# Nanobody variants against a staphylococcal YtkA-like domain

The target is a YtkA-like domain-containing protein from Staphylococcus, and the sequence used here may be a single domain of it. The binding site spans several beta strands and their neighbouring loops.

Target sequence: MASIDYKRAYEYLESQLEDIMLETATLLDHNPATLRIDEILTHQEEEGVIDVIVCSSGEKMTYALYIYKKGESVATEKIMYQHQNVFHLTLEPGKYRIKAFVKQNQQQKVSDTAQIKVY

The binder is a nanobody (VHH) of 120 residues, with three variable loops, CDR1 to CDR3, on a supporting framework.

Starting sequence: DVQLVESGGGLVQAGGSLRLSCAASGFTFSISHVYWGRQAPGKGREWVSGISPNTDHTAYASSVKGRFTISRDNAKNTLYLQMNNLKPEDTALYYCAKREYSRGRYRKYWGQGTQVTVSS

Numbering runs sequentially along each chain and follows no antibody convention. Every structure and outcome here comes from computation, and none has been measured. Each design is made from the best so far, the incumbent, and is compared with it.

1. The binder's H33, in CDR1, rests against the target's V49, H88, L89 and T90, and its H57, in CDR2, meets target E77. What do H33L and H57K do together? The modelled interface improves greatly, and this design becomes the incumbent. L33 keeps the contacts with H88, L89 and T90, while K57 reaches target T76 as well as E77. Leucine may fit the strand better, and lysine plausibly suits its acidic neighbour, but neither change can be credited separately.

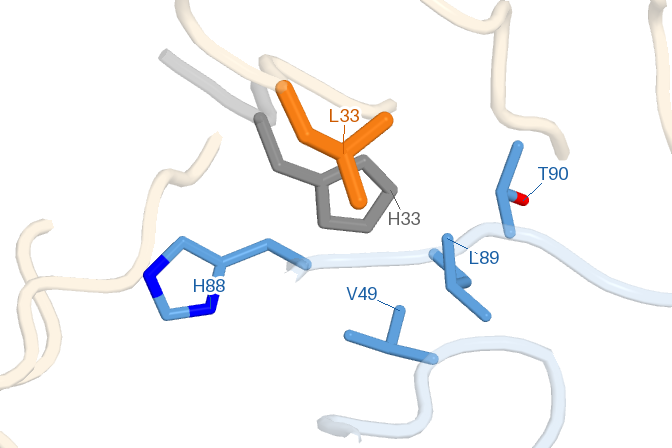
H33L beside target V49, H88, L89 and T90, with the old side chain in gray, the new one in orange and target residues in blue. Here and below, any dashes link polar atoms that lie close in one sampled model; the text follows the consensus of the predictions, so the two can differ.

2. In the binder's CDR3, Y106 lies against target H43 and D51. What happens when Y106F removes its hydroxyl? Predicted binding is improved, and the change is carried forward. F106 keeps both partners and adds target I53 and H88. Binder R99 also gains contact with H88, although binder K108 loses its salt bridge to target E45. Without a hydroxyl that needs water or a polar partner, the ring probably settles more closely against the strands.

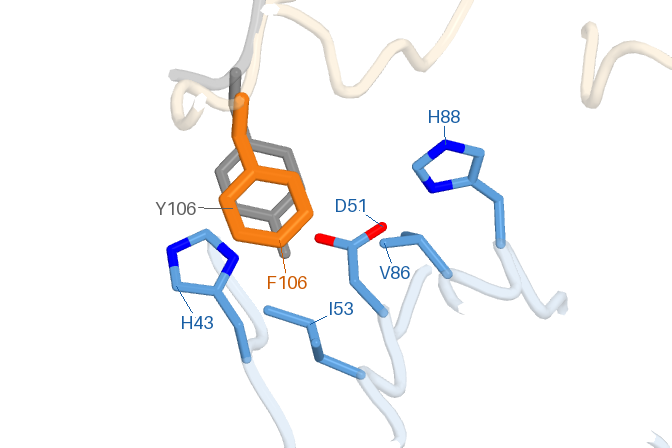
Y106F with target H43, D51, I53, V86 and H88.

3. Binder Y35, in CDR1, hydrogen-bonds to target E46 and presses against both E46 and V49, while binder N54, in CDR2, touches target I79. How does a design with Y35L and N54I fare? It comes out far behind in the prediction, so the incumbent stays. No reliable bound arrangement emerges. Leucine cannot make the tyrosine's hydrogen bond, which is one possible cause, but N54I may contribute too.

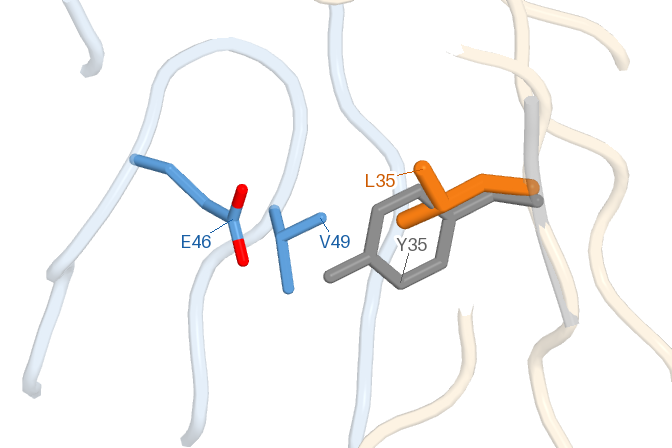
Y35L with target E46 and V49.

4. What if Y35M alone puts a flexible methionine where the tyrosine meets target E46 and V49? The modelled interface deteriorates sharply, and the change is dropped. The nanobody can no longer be placed on the target with confidence, and this time position 35 alone is responsible. A hydrophobic side chain is apparently not enough: the ring, its hydrogen-bonding hydroxyl or both seem to be needed.

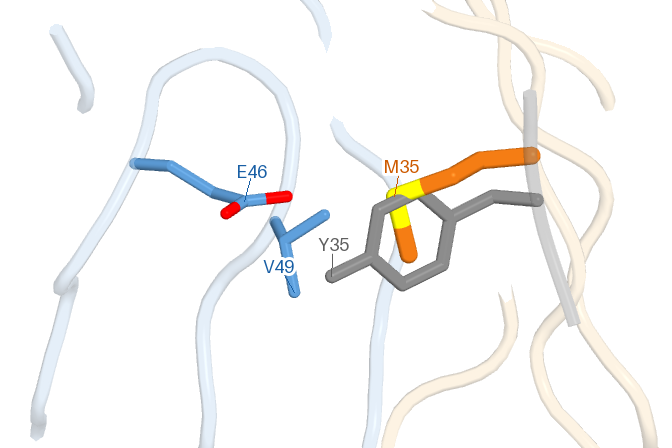
Y35M with target E46 and V49.

5. Binder G50, in CDR2, only grazes target T90, whereas binder F106 sits among target H43, D51, I53 and H88. What follows from G50L with F106Y? Predicted binding is greatly reduced, and neither change is kept. The complex is too uncertain for its contacts to be read. Tyrosine at 106 already ranks below phenylalanine, and leucine may add a clash, since glycine often occupies places with no room for a side chain.

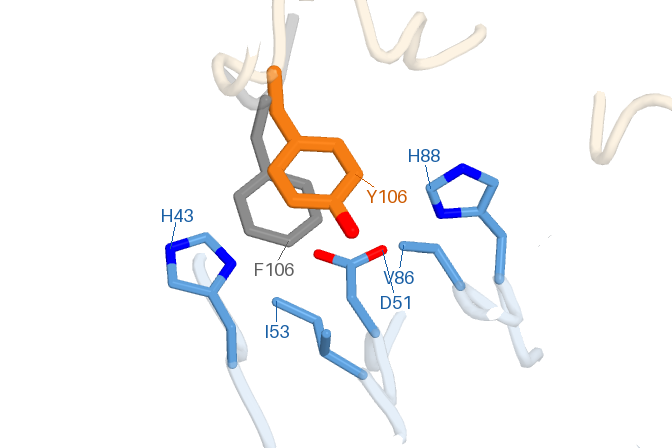
F106Y, with the variant laid onto the earlier design's pose, near target H43, D51, I53 and H88.

6. In CDR2, binder S52 hydrogen-bonds to target E77, and binder N54 touches target I79. What is the effect of lengthening both with S52N and N54Q? This design comes out ahead in the prediction and takes over as the incumbent. N52 keeps the hydrogen bond, lies against target E77 and L89, and also bonds to the backbone of T90. Q54 stays on I79 and adds a hydrogen bond to target Q82. The longer side chains seem to reach polar partners that the shorter ones miss, though the gain belongs to the pair.

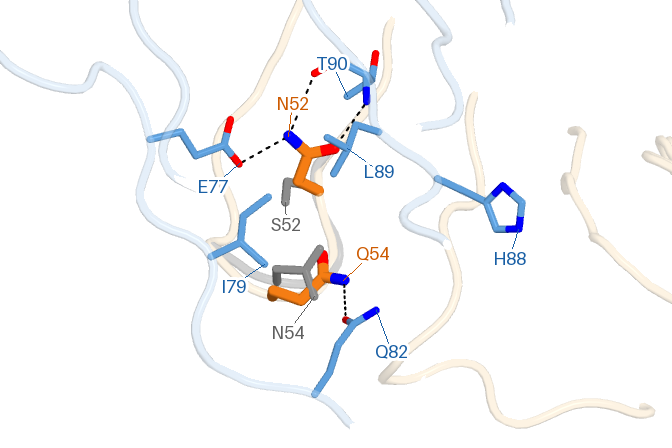
S52N and N54Q with target E77, I79, Q82, L89 and T90.

7. In this incumbent, binder G50 still skims target T90, and binder F106 still meets target H43, D51, I53 and H88. How do G50L and F106Y behave alongside the altered CDR2? Again the modelled interface deteriorates severely, and both changes are discarded. No dependable pose is found, which suggests that the added CDR2 hydrogen bonds cannot offset the cost of this pair.

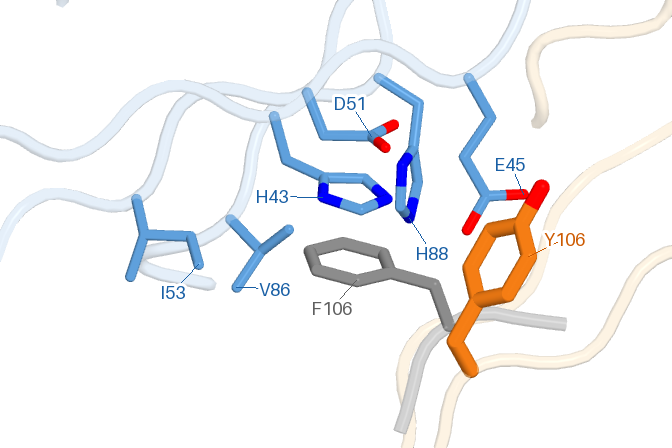
F106Y, with the variant laid onto the earlier design's pose, near target H43, E45, D51, I53 and H88.

8. Binder Y35 engages target E46 and V49, and binder Y101, in CDR3, leans on target V86. Where do Y35V and Y101P leave the design? It falls behind in the prediction, and the incumbent stands. V35 loses E46 and only brushes V49, while P101 touches target H88. Binder R99 also parts from H88, and binder F106 from target I53, perhaps because proline reshapes CDR3. The contacts do not explain why this pair costs less than Y35M does.

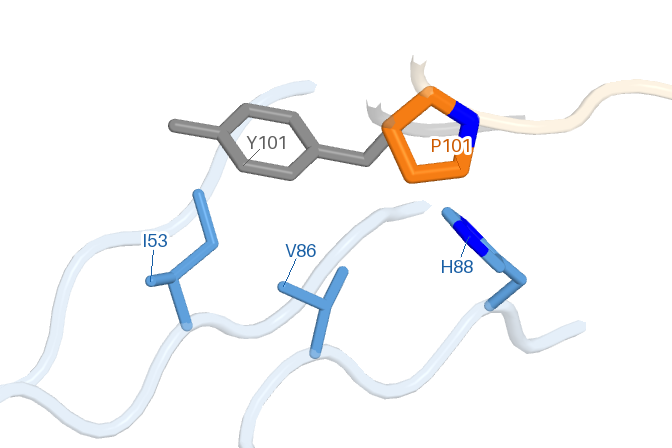
Y101P with target I53, V86 and H88.

9. Binder E100, in CDR3, scarcely reaches target H88, while binder F106 covers target H43, D51, I53 and H88. What comes of combining E100Y and F106L? Predicted binding is reduced by a large margin, and the pair is set aside. Y100 remains at the fringe of H88, and L106 makes only glancing contact with target H43, E45 and D51. Leucine probably cannot span the patch as a flat ring does, although E100Y may share the blame.

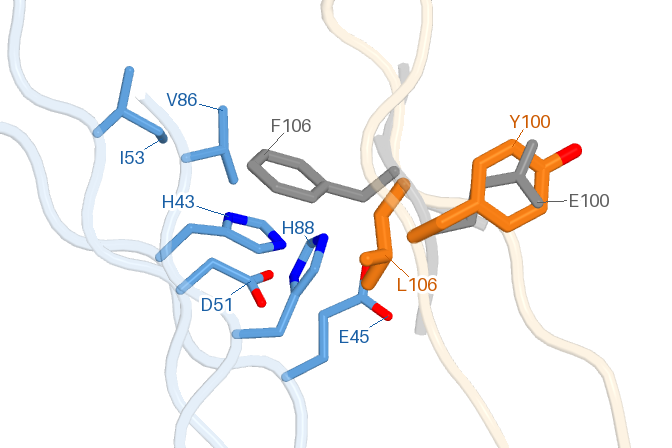
F106L and E100Y with target H43, E45, D51, I53 and H88.

10. Binder N52 hydrogen-bonds to target E77 and the T90 backbone, and it touches L89. How does N52R, with its positive charge, compare? The design comes out far behind in the prediction, so asparagine stays. R52 forms a salt bridge with E77, touches target I79 and L89, and bonds to the backbone of H88 instead of T90. Meanwhile, binder Q54 loses I79 and binder W47 loses target E92. The bulky arginine appears to disturb its neighbours, a reminder that a new salt bridge can come with a net loss.

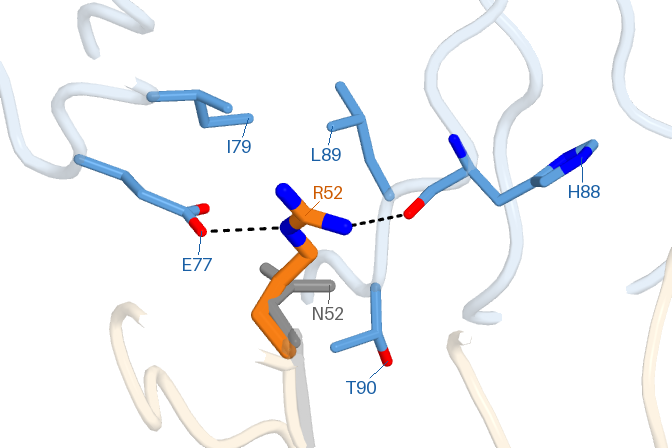
N52R with target E77, I79, H88, L89 and T90.

11. Binder Q54 touches target I79 and hydrogen-bonds to Q82, while binder K57 lies against target E77. What do Q54T and K57Q bring? Predicted binding is essentially unchanged, and the incumbent is retained. T54 has no lasting contact with the target, Q57 still meets E77, and binder A59 picks up target E92. Unless the effects offset each other, neither the bond to Q82 nor the charge at 57 seems essential.

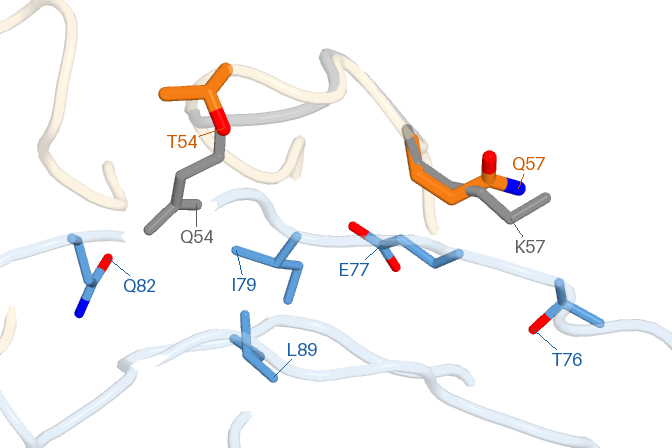
K57Q and Q54T with target T76, E77, I79 and Q82.

12. What happens when F106W enlarges the binder ring that faces target H43, D51, I53 and H88? The design is about level in the prediction, and phenylalanine remains. W106 keeps all those partners and adds target V86, while binder R99 gains a hydrogen bond to H43. The patch seems to have room for a larger aromatic group, but the extra contact brings no clear advantage.

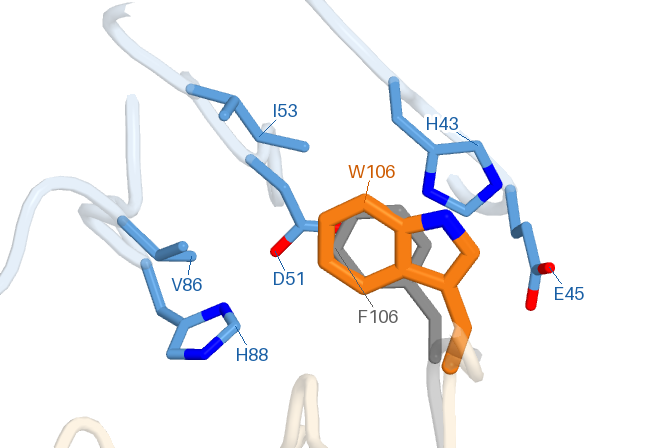
F106W with target H43, D51, I53, V86 and H88.

13. Binder A59, in CDR2, sits against target T90 and L91. Binder R99, in CDR3, forms salt bridges with target E45 and D51 and touches V49 and H88. How does the complex respond to A59H with R99L? The modelled interface deteriorates heavily, and neither change goes forward. There is no trustworthy placement to inspect. Leucine cannot pair with the target's acidic groups, and histidine may crowd a space that fits alanine, so either change could be responsible.

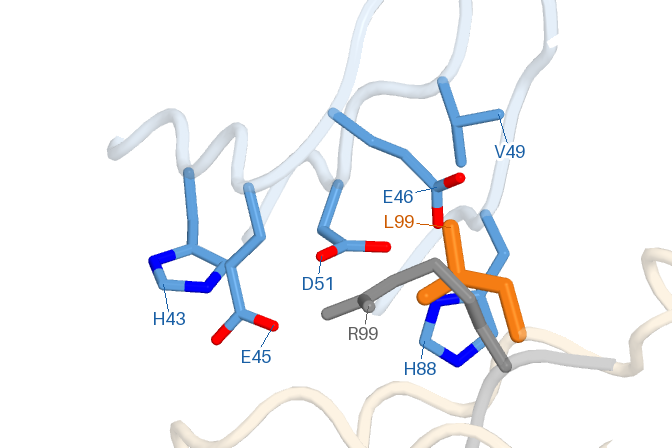
R99L, with the variant laid onto the earlier design's pose, near target E45, V49, D51 and H88.

14. With binder K57 beside target E77 and binder R99 bridging target E45 and D51, what do K57H and R99Y produce? Predicted binding is strongly reduced, leaving the incumbent in place. H57 still meets E77, but Y99 keeps only target V49. The nanobody shifts, with its Y101 leaving target V86 and its F106 leaving target I53. Loss of the salt bridges is a likely cause, consistent with design 13, though neither design isolates position 99.

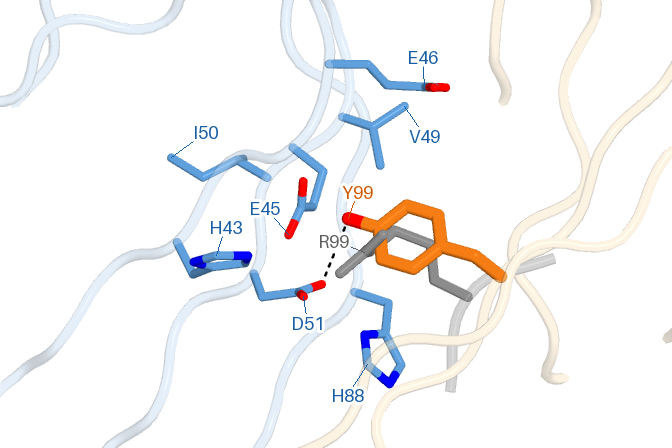
R99Y with target E45, V49, D51 and H88.

15. Binder E100 has only a marginal contact with target H88. What does E100Y do by itself? It comes out behind in the prediction and is not adopted. Y100 hardly touches H88 either, and binder N52 gains contact with target T90, so the contacts do not explain the loss. Design 9 loses more, which suggests that F106L carries a cost of its own.

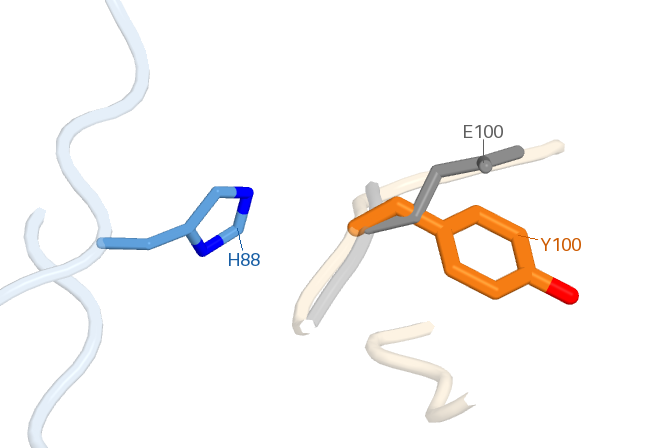
E100Y with target H88.

16. What about E100D, which shortens the same binder side chain at the edge of target H88 while keeping its charge? The modelled interface holds about steady, and glutamate stays. D100 makes the same faint contact. Taken with the tyrosine result, this may mean that an acidic or less bulky residue suits the loop itself.

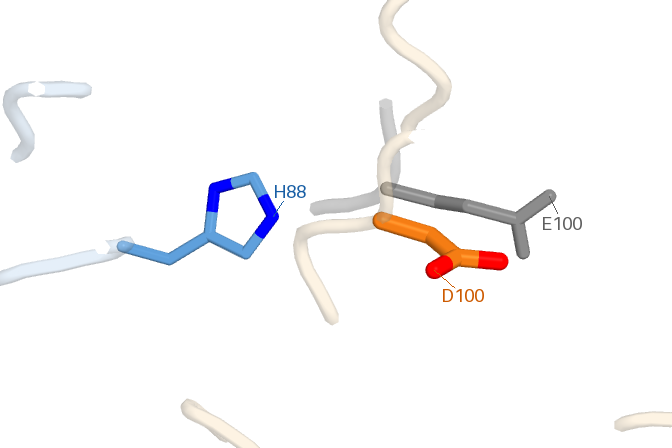
E100D with target H88.

17. Binder Y101 rests on target V86. What follows when Y101F removes its hydroxyl? Predicted binding is about the same, so the incumbent keeps its tyrosine. F101 remains on V86, and its backbone forms a hydrogen bond with target H88. The ring appears sufficient for this contact, with little role for the hydroxyl.

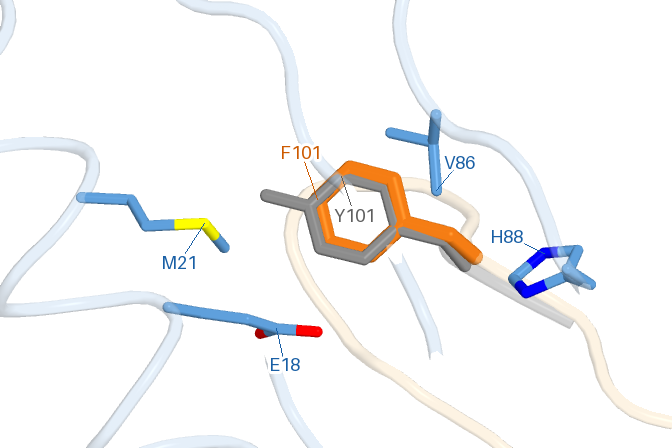
Y101F, with the old binder laid onto the new pose, near target E18, M21, V86 and H88.

Design 6 is the best of the series. It differs from the start by H33L, S52N, N54Q, H57K and Y106F, comes out far ahead of it in the prediction, and has a confidently modelled interface.

Final sequence: DVQLVESGGGLVQAGGSLRLSCAASGFTFSISLVYWGRQAPGKGREWVSGINPQTDKTAYASSVKGRFTISRDNAKNTLYLQMNNLKPEDTALYYCAKREYSRGRFRKYWGQGTQVTVSS

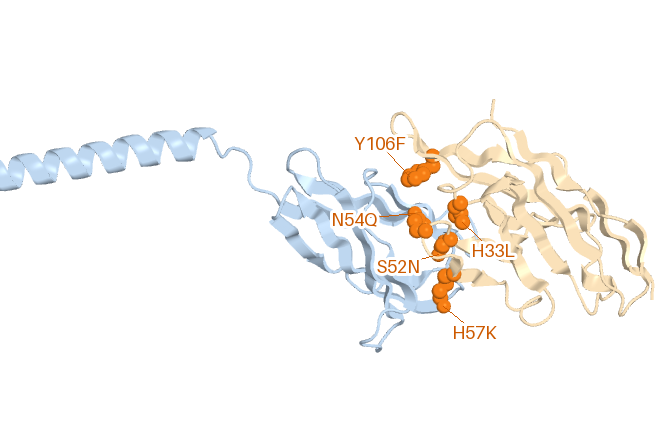
The whole final complex, with the target in pale blue, the binder in pale orange and the side chains that differ from the start as orange spheres.

The predictions favor a binder that answers the target's acidic residues with polar or positive groups and covers the nearby strands with nonpolar ones. The clearest preferences are tyrosine at binder position 35, against target E46 and V49, and phenylalanine or tryptophan at 106, over target H43, D51, I53 and H88. Arginine at 99, paired with target E45 and D51, also appears central, although the evidence comes from paired changes.

Elsewhere on the binder, the predictions favor a compact hydrogen-bonding residue such as asparagine at 52, facing target E77 and T90. Leucine at 33 belongs to a favorable pair, either acid serves at 100, and tyrosine or phenylalanine serves at 101. Positions 54 and 57 allow some polar variation. Framework residues W47, Y60 and K65 all meet target E92, but no design varies them.

The predictions argue against aliphatic replacements at 35, arginine at 52, tyrosine at 100, and tyrosine or leucine at 106. Less certainly, they also disfavor added bulk at 50 or 59 and loss of the positive charge at 99.